# Shaping an antibody interface on adenylate kinase

A tyrosine in a loop just past the end of a helix marked this site on adenylate kinase from Helicobacter trogontum. Beside it lay a hydrophobic patch of helical surface, rimmed by charged side chains.

Target sequence: MIVLIGGESHTGKTLLAQRLLETYHYPYMSLDHLKMGFIKGLKNPPFSVEEDSKIAAFLWDIVLGIIETCNENEQNLILEGIYIKPKDVRILLDSYPFSPIKVFFHLFKAIYSKTL

Starting antibody Fv: VH: EVKLHQSGAELVNPGASVKISCKAPGYMLLYPRMEWVKQRPGHGLEWIGEIDMENGETNYNEKFKDKATFTADTSSNTAYMQLSSLTSDDSAVYYCAKGPFVYWGQGTTVTVSS VL: DIELTQSPSSMYASLGERVTITCKASQDIDGKLNWFQQKPGKSPKTLIYHADDLLDGVPSRFSGSGSGQDYSLIISSLEFEDMGIYYCLQWKKRPFTFGGGTKLELK

A model of the two together, with the target as the first chain:
């Protein structure tokens, strides 16, 4: 099962992520860490820290690749960050309505959850 | 930038068949349906049909059910559309699309010679 | 089949003008309508997803609105690069269908 946690930093997103970790014991990845990995780890980073829209567009493709890999291997993962946008999640869920993807936006709000 | 990459232009004889490819990035298997669209001047855009690249399920527009055949190769993330018994009416630009028409291919021009 | 009636079929507008293009569906499509732009010799570029969601890399002067059967694409202040043909499409019900297009030309 993949859990996507979006929303702004001050929406209780970290508390929700911690509760999910305590309940499911799934691996967790912050998109802020992924962003900084690209900025610090690459000789020519594709963006700077101030380019939030460019960061969101770039990271979403990477997130999709991670989700696909987890689905192929039947792995669980929690992905969290402000770069998970409602529009991108809507496109994903509309395209794959029977996927084992559970999405939370804005504390206590589940957008969509499916079982196989 | 174009995320779906289609095969090149085709010049073909009447009555022949042609096979168009559309390659997607691996992560686009999360958008399992590949859509196919025909565009001709004066006829607008027409949905030909779709294939679910994960399970092979197809849906055809009734207008094209005897013209188009969809296949997919999941190992290469590539969908194919075969057009059979080509006529001048099949001369068009053909597009693939994914993510309910969010991502488009660059188009493949098919020209049926007279 | 769900018919999409797009208006106008063509128009002239000046730089800086507000442009509105409409798309009417023959039945309720529950916001499952996209807007895309096509320039001569180019592939379609989706601007708006699901009636009102602006895609990445699309200028903020573009917006979409509507629900049920009635949808609009709005360009708040027309720029030279906005010339081209605009289409709506519905993905609520198969067969998926397209509007007839709106050709937008500089006045």
């Amino acid at each position: 099962m993949i859990v996507l946690i979006g929303g702004e930093s001050h929406t209780g997103k970290t508390l929700l992520a911690q509760r999910l970790l305590e309940t499911y014991h799934y691996p967790y990845m912050s998109l802020d860490h992924l962003k900084m990995g690209f900025i610090k780890g690459l000789k020519n980073p594709p963006f700077s820290v101030e380019e939030d829209s460019k960061i969101a567009a770039f990271l979403w493709d990477i997130v999709l690749g991670i989700i696909e890999t987890c689905n192929e291997n039947e792995q669980n993962l929690i992905l969290e960050g402000i770069y998970i946008k409602p529009k991108d999640v809507r496109i994903l869920l509309d395209s794959y309505p029977f996927s084992p993807i559970k999405v939370f936006f804005h504390l206590f709000k589940a957008i969509y959850s499916k079982t196989l | 930038e174009v995320k779906l990459h289609q095969s090149g232009a085709e010049l073909v004889n009447p009555g022949a068949s042609v096979k168009i490819s559309c390659k997607a990035p691996g992560y686009m298997l999360l958008y399992p349906r590949m859509e196919w669209v025909k565009q001709r001047p004066g006829h607008g855009l027409e949905w030909i049909g779709e294939i679910d690249m994960e399970n092979g399920e197809t849906n055809y527009n009734e207008k094209f059910k005897d013209k188009a055949t969809f296949t997919a190769d999941t190992s290469s993330n590539t969908a194919y559309m075969q057009l059979s018994s080509l006529t001048s009416d099949d001369s068009a630009v053909y597009y693939c699309a994914k993510g309910p028409f969010v991502y488009w291919g660059q188009g493949t021009t098919v020209t049926v010679s007279s | 089949d769900i018919e999409l009636t797009q208006s106008p079929s063509s128009m002239y507008a000046s730089l800086g003008e507000r442009v509105t293009i409409t798309c009417k569906a023959s039945q309720d499509i529950d916001g499952k309508l996209n807007w895309f732009q096509q320039k001569p010799g180019k592939s379609p570029k989706t601007l708006i997803y699901h009636a009102d969601d602006l895609l990445d890399g699309v200028p903020s002067r573009f917006s979409g609105s509507g629900s049920g059967q009635d949808y609009s694409l709005i360009i708040s202040s027309l720029e030279f690069e906005d010339m081209g043909i605009y289409y709506c499409l519905q993905w609520k019900k198969r067969p998926f269908t397209f509007g007839g297009g709106t050709k937008l030309e500089l006045k």

All structures and effects on binding were computed predictions, not measurements. Numbering is sequential along each chain. Binder residues are labelled heavy or light, and unlabelled ones belong to the target.

The loop tyrosine, Y96, initially met heavy L30, heavy P32 and heavy E54. CDR-H1 covered the patch around L64 and L92, while the light chain faced K87, R90 and D94. Each step was made from the working design, the best so far, and compared with it.

## The loops around I91

Step 1, heavy G99N in CDR-H3, ranked worse. The glycine had only grazed I91 and S95, and the variant could not be placed reliably. Limited room for asparagine was one possible cause.

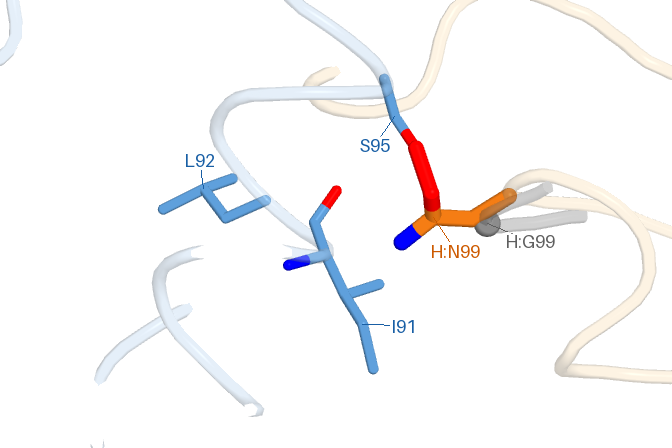
Heavy G99N is shown near I91, L92 and S95, with the old side chain gray, the new one orange and target residues blue. Only one of the repeated predictions is pictured each time, with dashes for its possible hydrogen bonds; the description keeps to bonds found in a majority of the models.

In step 2, light L55N in CDR-L2 left the ranking about level and was not kept. The leucine had brushed K87 and I91, whereas asparagine brushed only K87. Elsewhere, light H50 gained a hydrogen bond to R90 and heavy Y27 lost its bond to D61, changes that may have offset each other.

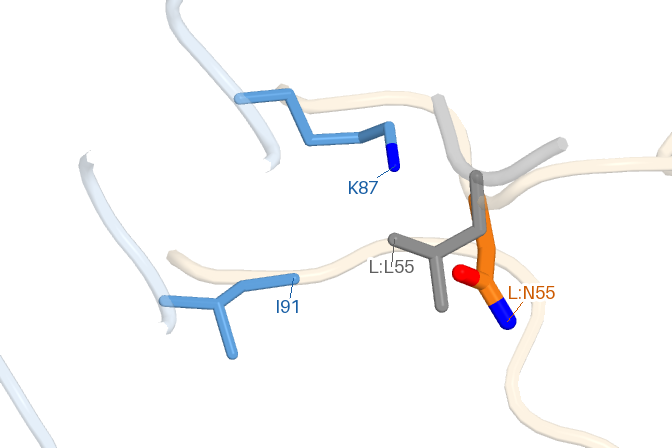
Light L55N is shown beside K87 and I91.

## CDR-H1 and the charged rim

Step 3 paired heavy Y27F with light H50E, and the predicted effect was negative. The CDR-H1 tyrosine had rested on D61 and L64 and hydrogen-bonded to D61, while the CDR-L2 histidine lay against R90. Phenylalanine lacks the hydroxyl, but without a dependable structure neither edit could be singled out.

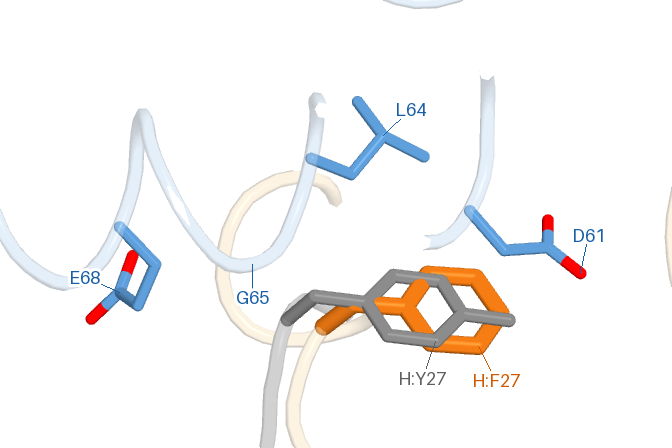
Heavy Y27F is shown with D61, L64, G65 and E68.

Heavy Y27M and light Y49L, in step 4, underperformed in silico. Light Y49, a framework residue, had lain across R90 and I91 and hydrogen-bonded to D94. The new contacts were uncertain, though each edit removed a ring and a hydroxyl that had plausibly suited these partly charged surfaces.

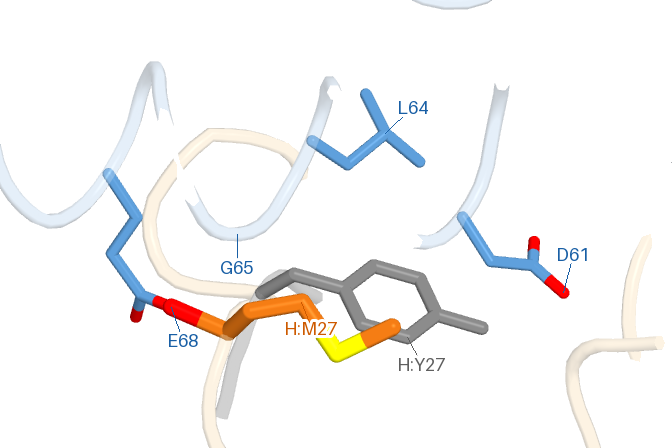
Heavy Y27M is shown near D61, L64 and E68.

Step 5 combined heavy L30I and heavy P32G and was expected to hurt. The leucine had nestled among L64, I67, E68, L92 and Y96, with the proline also against Y96. No trustworthy arrangement emerged. Isoleucine's branching near the backbone may have fitted poorly, or glycine may have loosened CDR-H1.

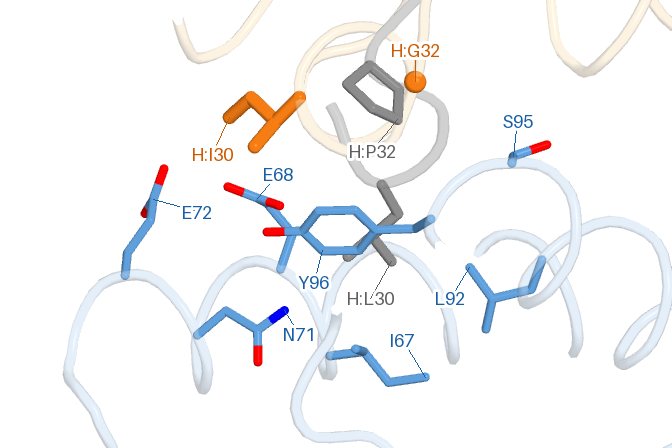
Heavy L30I and heavy P32G are laid onto the earlier design's pose near I67, E68, L92 and Y96.

Made alone in step 6, heavy Y27N ranked worse. Its contacts could not be established, but asparagine, though able to hydrogen-bond, was probably too small to replace the ring against D61 and L64.

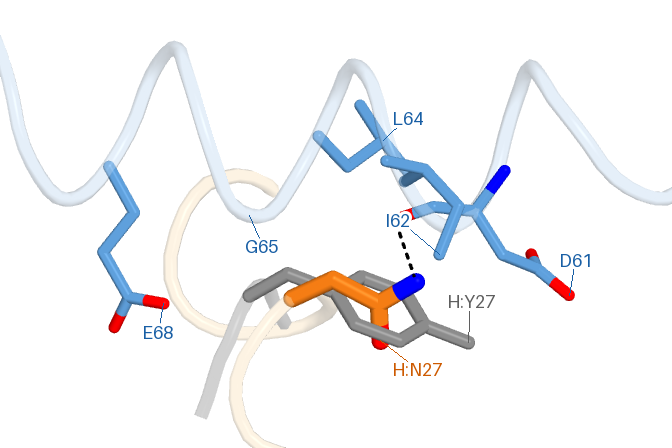
Heavy Y27N is shown with D61, I62, L64, G65 and E68.

## The flanking loops

With light L54Y, step 7 was less likely to bind, by the model. This CDR-L2 leucine had scarcely reached K87, and the variant's placement was unclear, so the contacts did not explain the result.

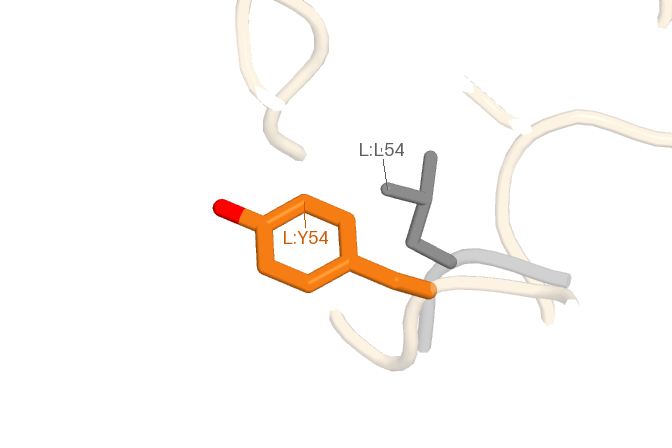
Light L54Y is shown with no target residue close enough to be drawn.

Step 8, heavy Y27L with heavy P100H, had a negative predicted effect. Leucine could not supply the tyrosine's hydrogen bond to D61, and histidine replaced a CDR-H3 proline that had rested on S95. Either could have mattered, as the modelled complex was too uncertain to read. The starting sequence remained the working design.

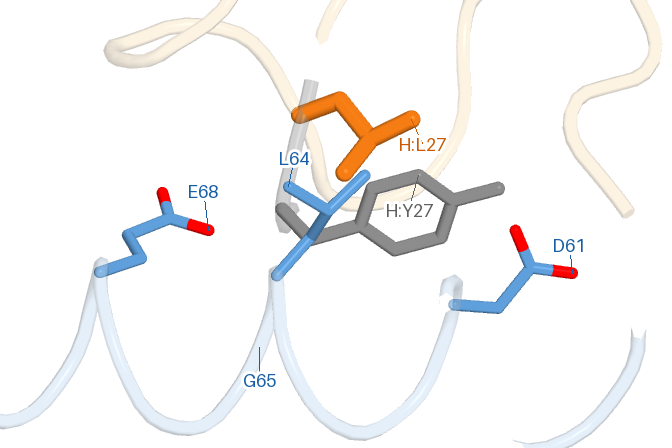
Heavy Y27L is shown beside D61, L64 and G65.

Step 9 introduced heavy E54K and heavy G99A, which together outperformed the working design in silico and were carried forward. In CDR-H2, the glutamate had leaned on Y96 and hydrogen-bonded to it, while lysine instead formed a salt bridge with E68. Alanine, like glycine, only skimmed I91 and S95. Heavy L29 lost its packing against E68, as did heavy P32 against Y96. A positive charge facing acidic E68 offered the likeliest explanation, although neither edit was tested alone.

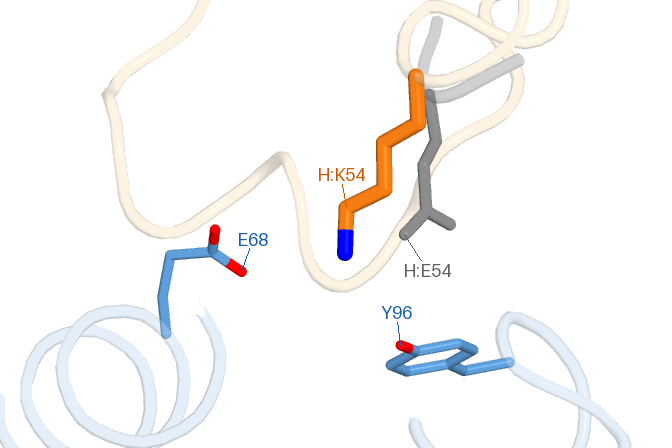
Heavy E54K is shown with E68 and Y96.

## The stretch from K87 to Y96

On its own in step 10, heavy P32G ranked worse. Proline and glycine both made only glancing contact with S95, and light H50 gained a hydrogen bond to R90. The contacts gave no reason for the decline, which may have reflected a more flexible CDR-H1.

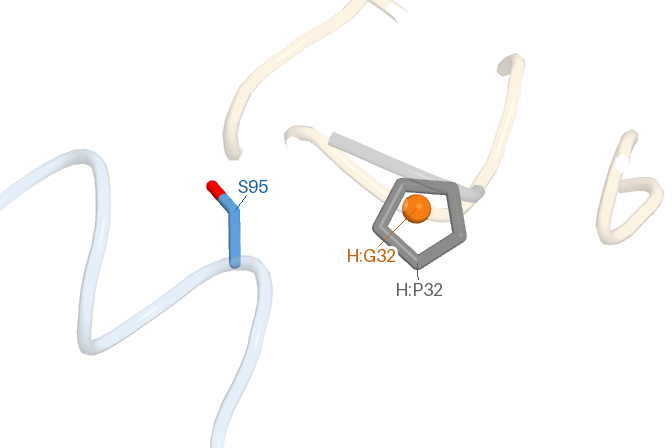
Heavy P32G is shown next to S95.

Light D53M and light L55K, in step 11, were expected to hurt. Methionine kept the aspartate's contact with K87 and lay against R90, but could not preserve the salt bridge to that arginine. Lysine made no lasting contact where leucine had brushed K87 and I91. Light D52 also lost a salt bridge with R90, and light D56 came away from A57. Making CDR-L2 less acidic probably matched it less well to this basic rim.

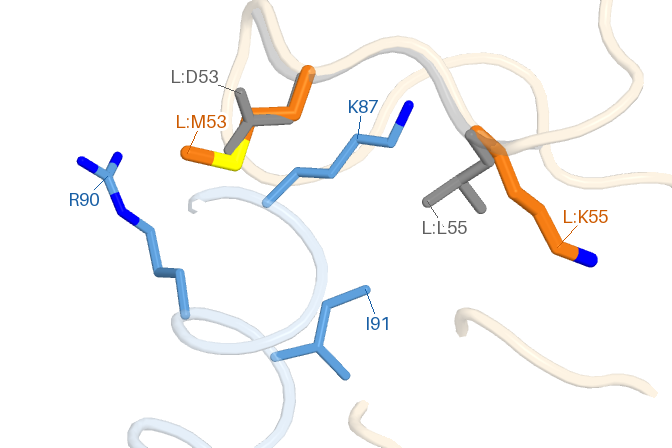
Light D53M and light L55K are shown with K87, R90 and I91.

Step 12, heavy Y31K with heavy K54Y, ranked far worse. Heavy Y31 had sat among L64, I91, L92 and S95, and heavy K54 had paired with E68. The variant yielded no reliable structure. Putting a charge into the hydrophobic patch and giving up the salt bridge were both plausible costs, whose shares could not be separated.

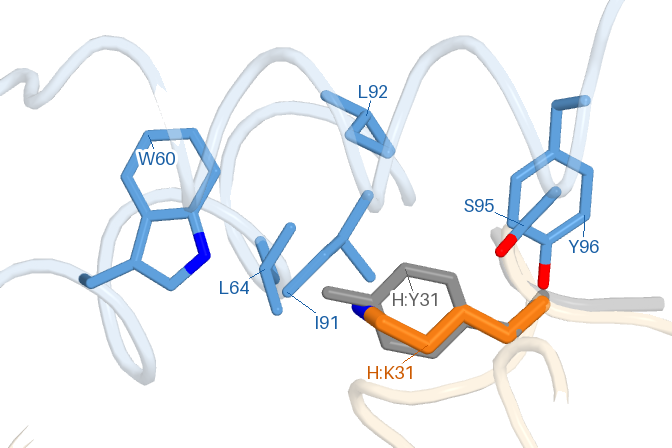
Heavy Y31K is shown among W60, L64, I91, L92, S95 and Y96.

In step 13, light L55P underperformed in silico. Proline kept the faint touch on K87 and lost that on I91, while light H50 gained a hydrogen bond to R90. Asparagine had done the same without penalty in the starting design, which suggested that proline's backbone constraint was the trouble.

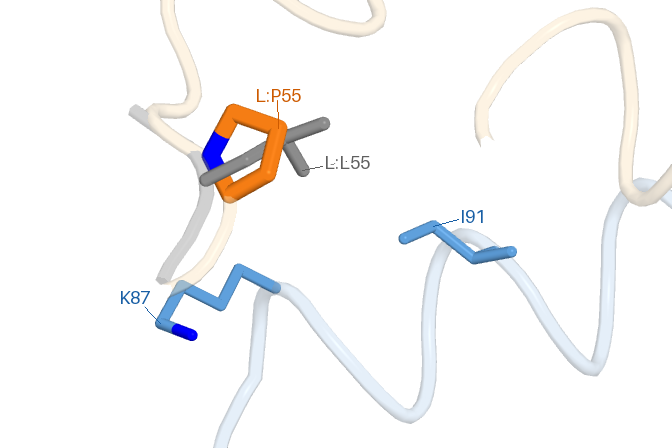
Light L55P is shown near K87 and I91.

## The helix faces and the adjoining loop

The predicted effect of step 14, heavy L29S with heavy P32I, was positive, and both edits entered the working design. Serine hydrogen-bonded to E68, which leucine had by then hardly reached. Isoleucine settled against Y96, where proline had merely grazed S95. Light H50 gained a hydrogen bond to R90 as light D52 lost its salt bridge there. A hydroxyl beside a carboxylate and a hydrocarbon beside a ring both made chemical sense, but the credit belonged to the pair.

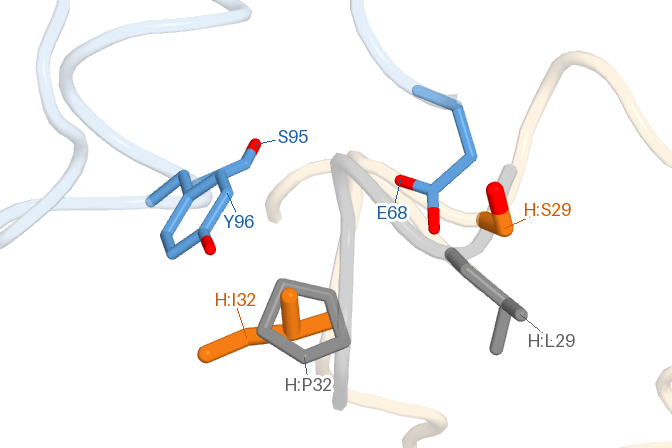
Heavy P32I and heavy L29S are shown with E68, S95 and Y96.

Heavy Y27V and light D56Q made step 15 less likely to bind, by the model. Valine retained the tyrosine's contact with D61 but missed L64. Glutamine traded the aspartate's salt bridge with K87 for a hydrogen bond to target S53. It also removed a negative charge near D88, but that relief apparently did not cover the losses.

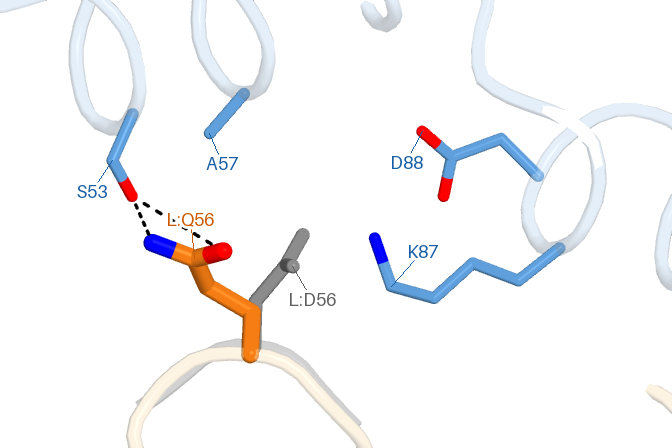
Light D56Q is shown with target S53, A57, K87 and D88.

Step 16 joined light Y49T to light D53E and ranked worse. Threonine still met I91 but lacked the tyrosine's packing against R90 and its hydrogen bond to D94. Glutamate lay against K87 and formed a salt bridge with R90, which the aspartate only brushed at this stage. Light H50 switched its hydrogen bond from R90 to D94. The missing tyrosine may have outweighed the new contacts.

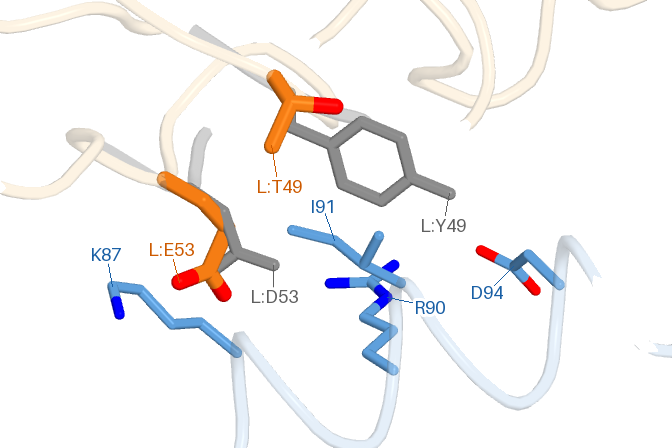
Light Y49T and light D53E are shown with K87, R90, I91 and D94.

Heavy P100L, in step 17, was expected to help and was kept. Proline had by now only a marginal contact with S95, whereas leucine rested against D94. The longer side chain probably filled space at the helix end, though freeing the CDR-H3 backbone may also have contributed.

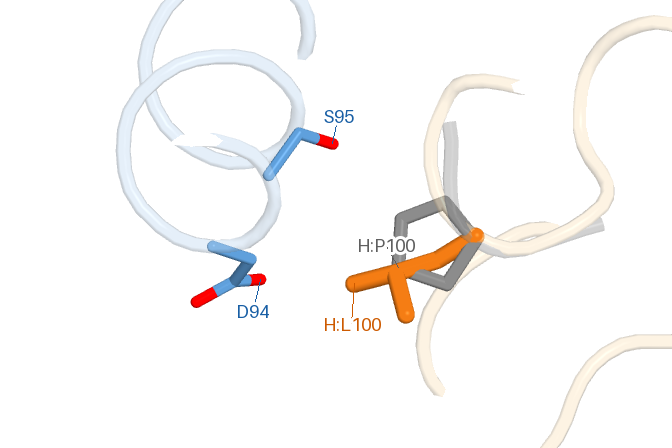
Heavy P100L is shown beside D94 and S95.

## The whole interface

The best design carried heavy L29S, heavy P32I, heavy E54K, heavy G99A and heavy P100L, with the light chain unchanged. It ranked far better than the start, and its interface was predicted with moderate confidence.

Final sequence: VH: EVKLHQSGAELVNPGASVKISCKAPGYMSLYIRMEWVKQRPGHGLEWIGEIDMKNGETNYNEKFKDKATFTADTSSNTAYMQLSSLTSDDSAVYYCAKALFVYWGQGTTVTVSS VL: DIELTQSPSSMYASLGERVTITCKASQDIDGKLNWFQQKPGKSPKTLIYHADDLLDGVPSRFSGSGSGQDYSLIISSLEFEDMGIYYCLQWKKRPFTFGGGTKLELK

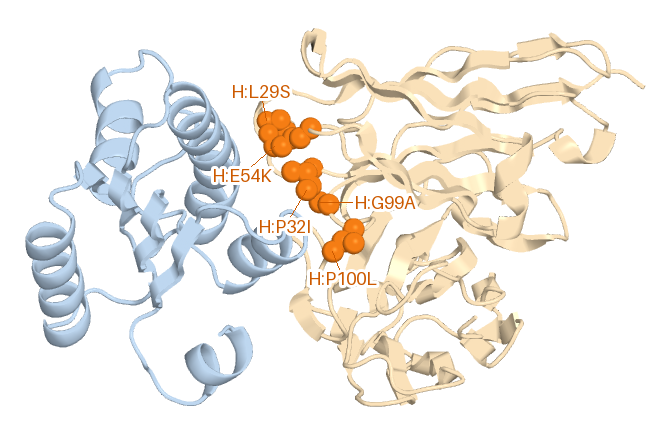
The final complex is shown with the target pale blue, the binder pale orange and side chains that differ from the start as orange spheres.

At the centre, the predictions favored hydrophobic and aromatic side chains: heavy L30 and heavy Y31 over L64 and L92, heavy I32 against Y96, and heavy V102 on I91. Heavy Y31 also hydrogen-bonded to W60, and heavy L100, the only edit to improve the ranking alone, extended the packing to D94.

Around the rim, they favored complementary charges and hydrogen bonds. Heavy K3 faced D61, heavy K54 and heavy S29 met E68, and acidic light D53 and light D56 paired with R90 and K87, respectively. Heavy Y27 and light Y49 spanned charged and hydrophobic residues, and every variant replacing either ranked worse, though most carried another edit too.

The predictions argued against asparagine at heavy 27 or 99, glycine at heavy 32, tyrosine at light 54 and proline at light 55. More tentatively, since the evidence came from paired edits, they favored keeping charge out of the hydrophobic centre and keeping CDR-L2 acidic opposite K87 and R90.